# Mutating a minibinder against a phage head-tail adaptor

A tryptophan sits on a strand of the target, in a site it shares with several arginines and a helix bearing nonpolar side chains. The target is an SPP1 family predicted phage head-tail adaptor, and the binder is a helical minibinder of 78 residues.

Target sequence: MKSKKEVMKDLAAKPRRRIVIQKKTSKDENGNQLLDEWGNPDEQWNDWRIIWVERKELFGSEYYAAAQIGEEKTIKFKIRYVTFLEDLNTTDYRIIYKDKEIFDIKDTDSLNDDGMWFIIKAEKSGELDESNS

Starting binder: SEEKREEAARLIAELMPKYMRKMWRVLDEGEEKGIPSSRVVDQLEGVLLQFLDEVFDILEEKFGPNPVSALHKFLAQQ

Predicted complex (target, then binder):
Amino acid sequence: MKSKKEVMKDLAAKPRRRIVIQKKTSKDENGNQLLDEWGNPDEQWNDWRIIWVERKELFGSEYYAAAQIGEEKTIKFKIRYVTFLEDLNTTDYRIIYKDKEIFDIKDTDSLNDDGMWFIIKAEKSGELDESNS
Amino acid sequence: SEEKREEAARLIAELMPKYMRKMWRVLDEGEEKGIPSSRVVDQLEGVLLQFLDEVFDILEEKFGPNPVSALHKFLAQQ
Repeated sequence: MKSKKEVMKDLAAKPRRRIVIQKKTSKDENGNQLLDEWGNPDEQWNDWRIIWVERKELFGSEYYAAAQIGEEKTIKFKIRYVTFLEDLNTTDYRIIYKDKEIFDIKDTDSLNDDGMWFIIKAEKSGELDESNS
Repeated sequence: SEEKREEAARLIAELMPKYMRKMWRVLDEGEEKGIPSSRVVDQLEGVLLQFLDEVFDILEEKFGPNPVSALHKFLAQQ
């Protein structure tokens, strides 16, 4: 092991970025469909969790293999495993990166390095409006 | 309110010694047992992330269930 000071410098230098995981709701607590002002079905994205991730791009053979099935824009978010990640699914959750970029979750995988980490595969689908209300 | 911000800050400060002790334990064991530095960094990252999880639990309790809004309310010095 390096000195404790050098280890702490390595921790601080590790590339990580905060993301917000949002959870979608289309129904209220009583199970009633949320409706917009016109009476149409509505959905609402609420911030659910803030986590720190390492973003990983696809490149080389992984990029090429993904491109053959139309998934070349997929990226990976690597995070330390915590139990709430087991609640994720591809339809009710999305990722906000850099407080602006929207990523749709394509897949989740918890089988890595003795289960110490979790991978979320996601694809950018848009950006948040700056004057969101 | 300012009262909620002060209470949240107090709770977070009370939480810090627990996580500081955990981080020092990881460093001490890594040095004593000759654990590779990269593994020690991963363990420290785990401790840091657990601390942040508890911090946001406190913020959500005091300022509501939206963690981004709760963080903004806590930081209302902008």

All structures and binding changes here are computed, not measured.

Initially, binder helix 1 meets target K4, V7 and M8. Helix 2 runs past target L11, K14, R16, W52 and R80, and helix 3 reaches target D47 and I50. Each candidate mutates the best design so far. Residues belong to the binder unless labelled as the target's.

## L44W and P65R

What do L44W and P65R do to the interaction?

Result: They are predicted to loosen it. L44 on helix 2 rests against target L11, while loop residue P65 has no stable contact. Tryptophan may be too bulky here, but the candidate cannot be placed reliably, and either mutation could be responsible.

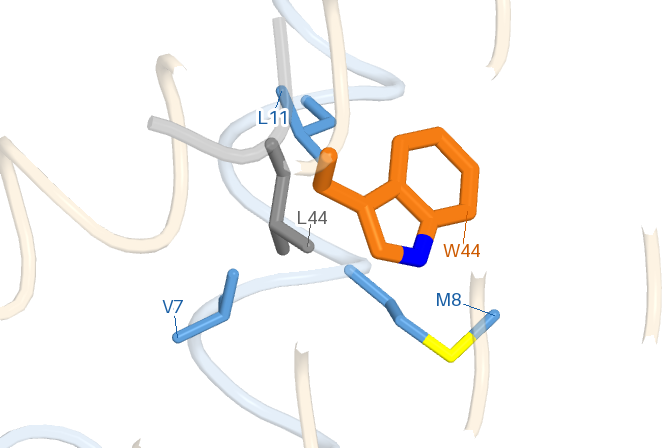
L44W beside target V7, M8 and L11, with the old side chain gray, the new one orange and target residues blue. Each close-up shows one of several predicted models, with close polar atoms joined by dashes; a bond that most other predictions lack is treated as absent in the text.

## L44V, Q50L and D53E

Are L44V, Q50L and D53E bad news for binding?

Result: Yes, predicted binding suffers. On helix 2, Q50 grazes target R80, and D53 grazes target V82 and F84. Valine may reach target L11 less well than L44 does, though the new contacts are uncertain.

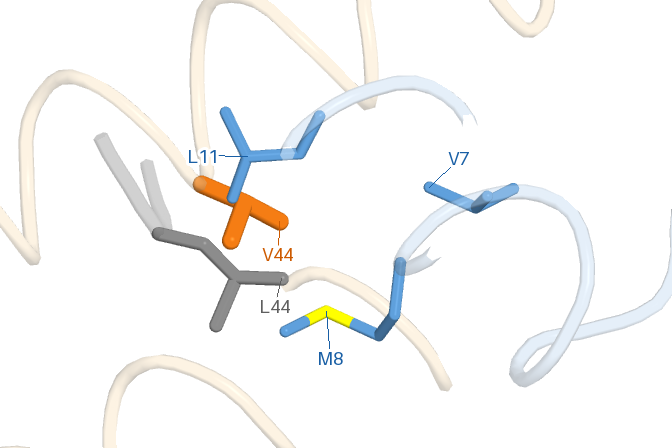
L44V with target V7, M8 and L11.

## G34L, L48W and Q50E

Do G34L, L48W and Q50E leave the target bound more firmly?

Result: No, less firmly, by prediction. Loop residue G34 only brushes target M1, as L48 and Q50 on helix 2 brush target R16 and R80. No dependable arrangement emerges, and these faint contacts do not explain the loss.

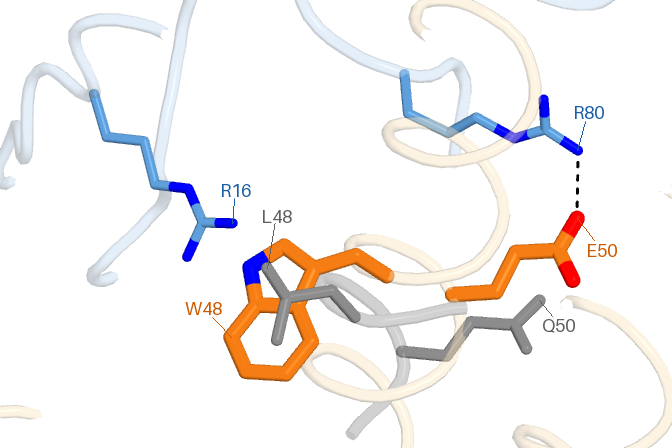
Q50E and L48W with target R16 and R80.

## L27Q and D28Q

Quick check on L27Q with D28Q: gain, loss or wash?

Result: A predicted loss. On helix 1, L27 nestles against target K4, V7 and M8, and D28 forms a salt bridge with that lysine. The new placement is uncertain, but glutamines remove both a nonpolar side chain and a negative charge, and either could matter.

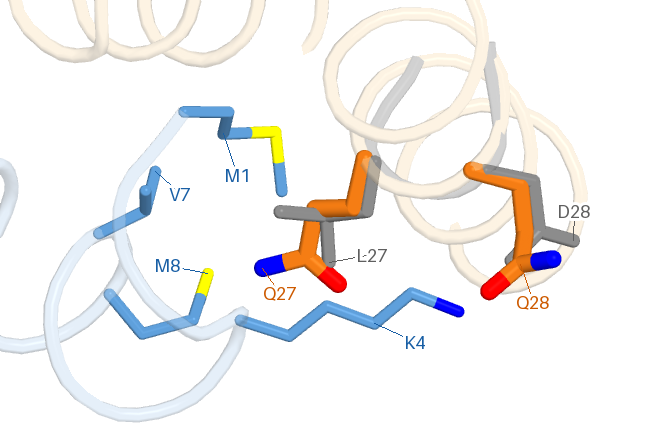
L27Q and D28Q overlaid on the earlier pose, with target K4, V7 and M8.

## S37R

Could S37R give the binder a tighter hold?

Result: No, the modelled hold is looser. S37 on helix 2 hydrogen-bonds to the backbone of target K2. A long, positive arginine may fit poorly beside that lysine, although where it settles is unclear.

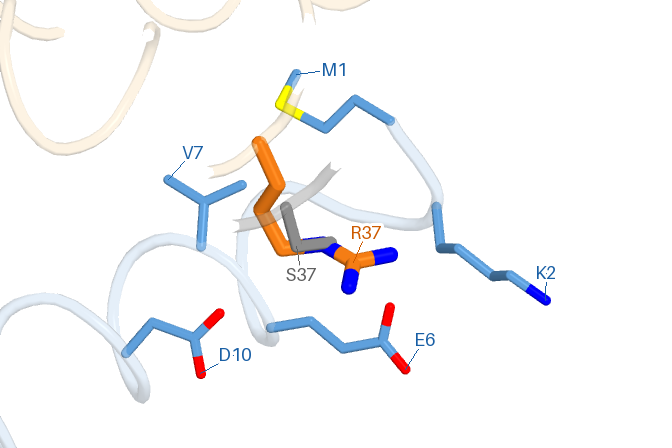
S37R with target M1, K2 and E6.

## L48E

What does L48E do to the interaction?

Result: It loosens the computed interaction. L48 on helix 2 only skims target R16. Glutamate could in principle pair with that arginine, but no trustworthy complex shows this, and the loss goes unexplained. The starting binder remains the best design so far.

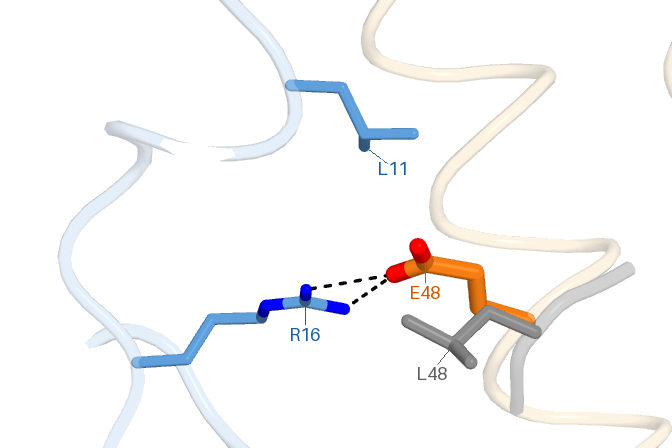
L48E with target L11 and R16.

## L48E and L49Q

Is L48E with L49Q bad news for binding?

Result: No, good news: predicted binding rises sharply. E48 forms a salt bridge with target R16 and touches target L11. Its neighbour L49 lies against target W52 and R80, whereas Q49 hydrogen-bonds to the backbone of target W52.

Since L48E alone loses ground, L49Q makes the difference when E48 is present. Its amide may anchor helix 2 where the salt bridge can form, but L49Q alone is untested. Both mutations carry forward.

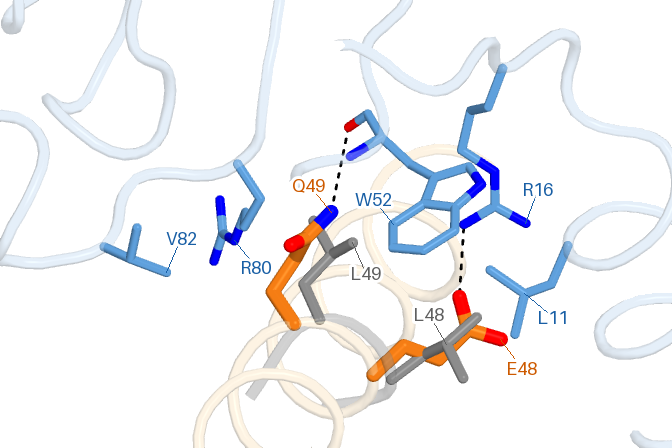
L49Q and L48E with target L11, R16, W52 and R80.

## L27E, I35V and L44M

Is the target held more firmly with L27E, I35V and L44M?

Result: No, far less firmly in the prediction. Loop residue I35 scarcely meets target M1, but L27 and L44 cover target V7, M8 and L11 between them. A charge at 27 plausibly suits that oily surface badly, though the new contacts are unresolved and the blame cannot be divided.

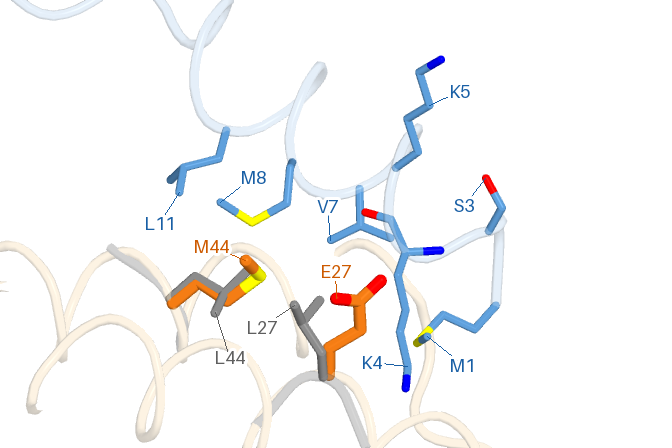
L27E and L44M overlaid on the earlier pose, with target K4, V7, M8 and L11.

## N66V

Is N66V a gain, a loss or a wash?

Result: A large predicted loss. In the best design so far, loop residue N66 hydrogen-bonds to target D47. Valine's side chain cannot make that bond, which may be why this candidate finds no convincing fit.

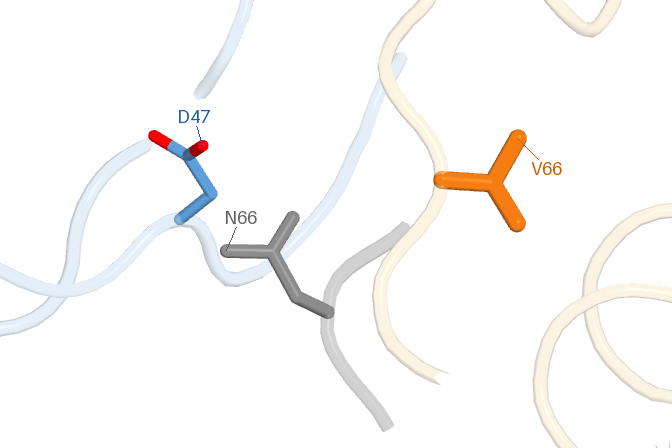
N66V overlaid on the earlier pose, with target D47.

## L27I and G30S

Could L27I and G30S tighten the hold?

Result: No, the expected hold is much looser. On helix 1, I27 keeps leucine's contact with target K4 but loses target V7 and M8. Position 30 makes no lasting contact before or after. Elsewhere, E31 loses its salt bridge to target K4, and V40 parts from target V7. Isoleucine branches closer to the backbone, so shape may matter here, though G30S could also contribute.

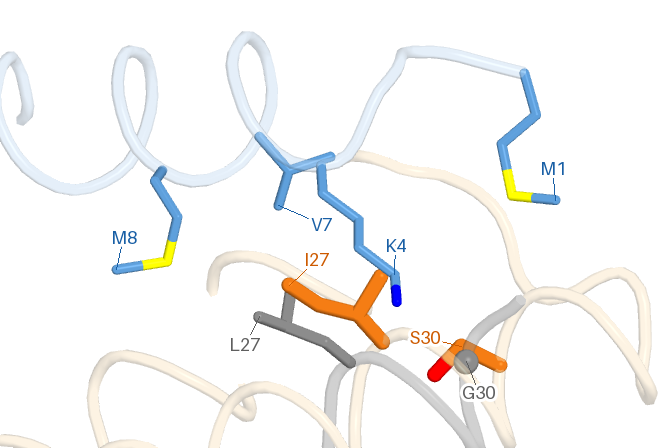
L27I and G30S with target K4, V7 and M8.

## V40W, L44Q and G46W

How do V40W, L44Q and G46W affect the interaction?

Result: They are predicted to loosen it greatly. Along helix 2, V40 meets target V7, L44 meets target L11, and G46 grazes target R80. Crowding by the tryptophans or lost nonpolar contact at 44 could be the cause, but there is no reliable structure to decide.

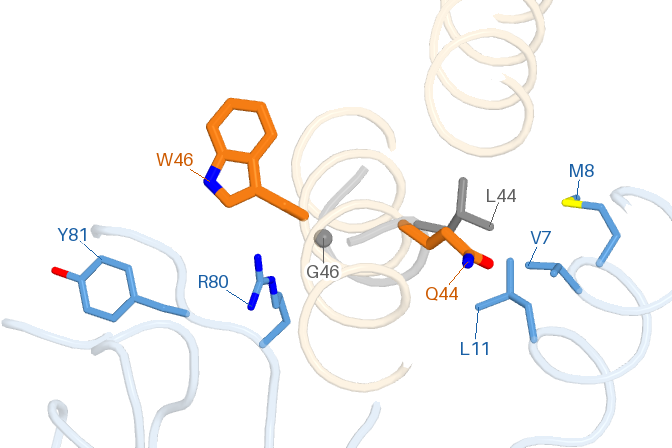
G46W and L44Q overlaid on the earlier pose, with target L11 and R80.

## Q43T, L44F and V68I

Do Q43T, L44F and V68I spell trouble for binding?

Result: Yes, computed binding suffers badly. Q43 brushes target R80, L44 touches target L11, and V68 on helix 3 sits against target V20, D47 and I50. Larger side chains at 44 and 68 may overfill their spaces, though their placement is in doubt.

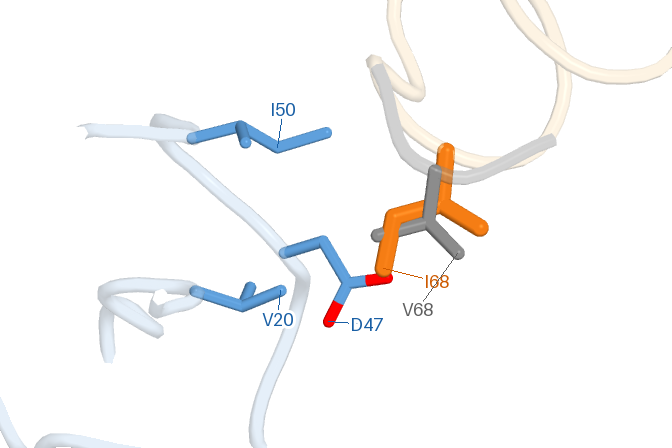
V68I with target V20, D47 and I50.

## D28Y

Does D28Y leave the target more firmly bound?

Result: No, it is predicted to be much less firmly bound. Tyrosine lacks the charge that pairs D28 with target K4, and no clear binding arrangement remains. Either the missing charge or the added ring could account for this.

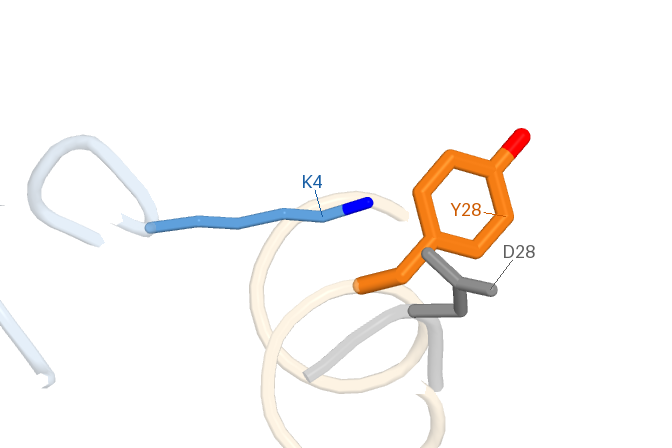
D28Y overlaid on the earlier pose, with target K4.

## L27M, S37Y and P67E

L27M, S37Y and P67E together: gain, loss or wash?

Result: A large modelled loss. The mutations span all three helices: L27 meets target K4, V7 and M8, S37 bonds to target K2, and P67 lies along target D47 through I50. With the new contacts uncertain, no single cause stands out.

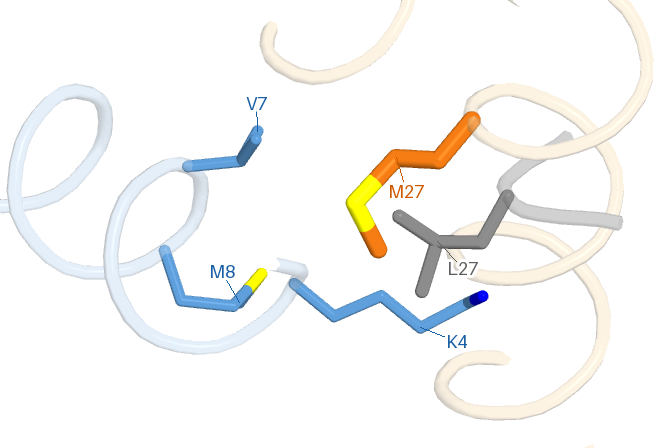
L27M with target K4, V7 and M8.

## D28Q

Could D28Q strengthen the binder's grip?

Result: No, the predicted grip is far weaker. Glutamine is polar but neutral, so it cannot keep the salt bridge to target K4, and the complex is poorly defined. As tyrosine also loses here, charge is the likely requirement.

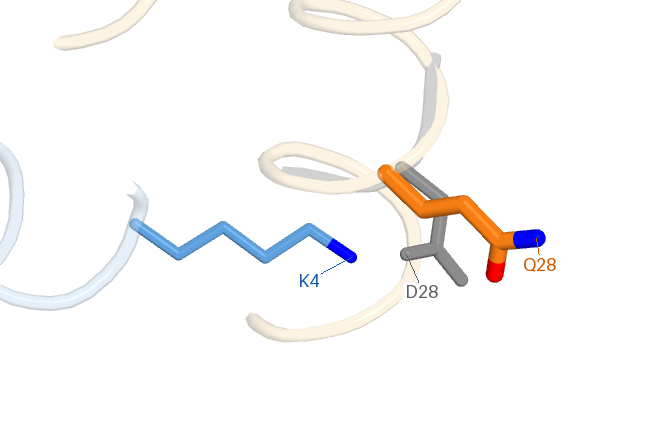
D28Q overlaid on the earlier pose, with target K4.

## R39Y, L44F and L52K

What happens to the interaction with R39Y, L44F and L52K?

Result: It loosens markedly in the prediction. On helix 2, R39 forms a salt bridge with target D114, L44 meets target L11, and L52 leans on target W52. Tyrosine gives up the bridge, and lysine brings positive charge toward an arginine-rich surface. Without a credible placement, all three mutations remain suspects.

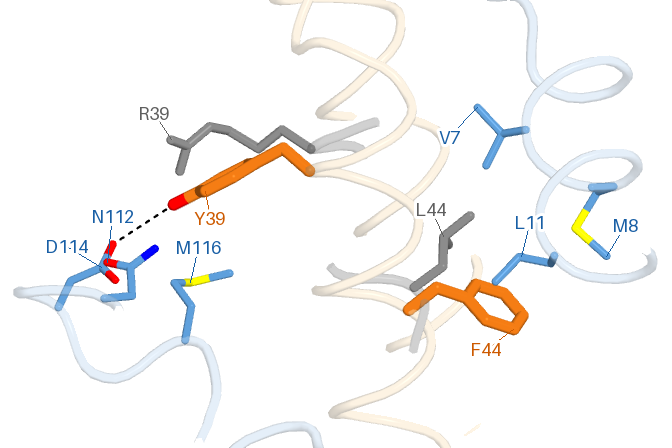
L44F and R39Y with target L11 and D114.

## E45W

Is E45W bad news for binding?

Result: No, predicted binding rises. E45 on helix 2 forms salt bridges with target K14 and R16 and touches target W117. W45 gives up those bridges but spreads across target K14, R16, V53, E54, I79, R80 and W117. Lysine and arginine have long side chains that can lie against an aromatic ring, so broader packing probably outweighs the lost charge. E45W carries forward.

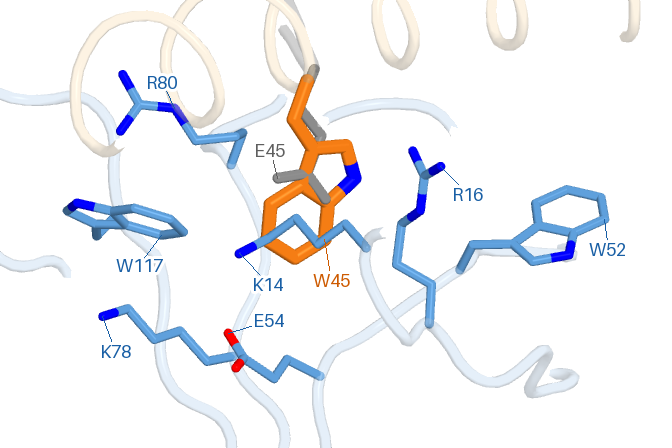
E45W with target K14, R16, E54, R80 and W117.

## V40Q, L52E and D53N

Do V40Q, L52E and D53N bind the target more firmly than the best design so far does?

Result: Yes, more firmly, as modelled. All three lie on helix 2. Q40 keeps valine's contact with target V7 but not target M1. E52 trades contact with target W52 for a salt bridge to target R18. N53 stays against target V82 and F84 and adds hydrogen bonds to target R49 and T83.

Other contacts shift too: W45 gains target W52 and loses target I79, F56 gains target R49, and S37 loses its hydrogen bond to target K2. The new polar pairings may explain the gain, but no mutation is isolated. All three are kept.

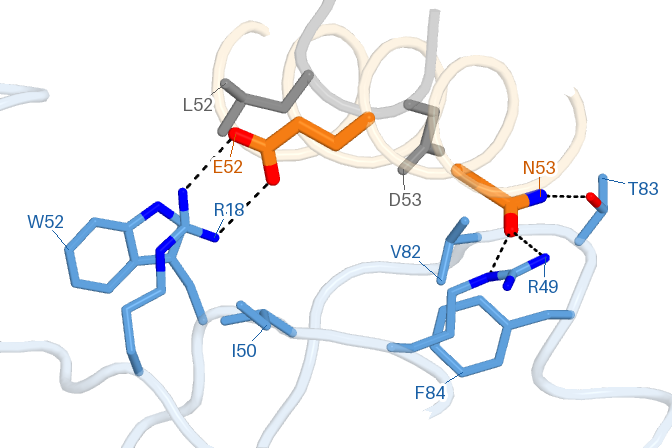
D53N and L52E with target R18, R49, W52 and T83.

## The final design

The best design overall carries V40Q, E45W, L48E, L49Q, L52E and D53N. It is predicted to bind far better than the start, with a confidently modelled interface.

Final binder: SEEKREEAARLIAELMPKYMRKMWRVLDEGEEKGIPSSRQVDQLWGVEQQFENEVFDILEEKFGPNPVSALHKFLAQQ

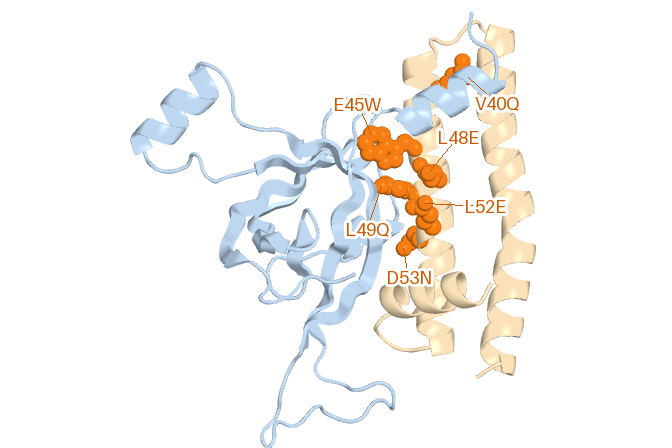
The final complex, with the target pale blue, the binder pale orange and side chains that differ from the start as orange spheres.

## What this target wants

On helix 2, the predictions favor a broad aromatic side chain at 45, followed by polar partners for the target: glutamates at 48 and 52 for target R16 and R18, glutamine at 49 for the backbone of target W52, and asparagine at 53 for target R49 and T83. E48 is favored only alongside Q49, and E52 and N53 only as a group with Q40.

Toward the edges, they favor a negative charge at 28 facing target K4, a hydrogen-bonding side chain at 66, and serine over arginine at 37. Leucines at 27 and 44 also look worth keeping, although every replacement there comes with other mutations.

The predictions argue against neutralizing position 28, putting valine at 66, or disturbing the nonpolar fit against the target's first helix.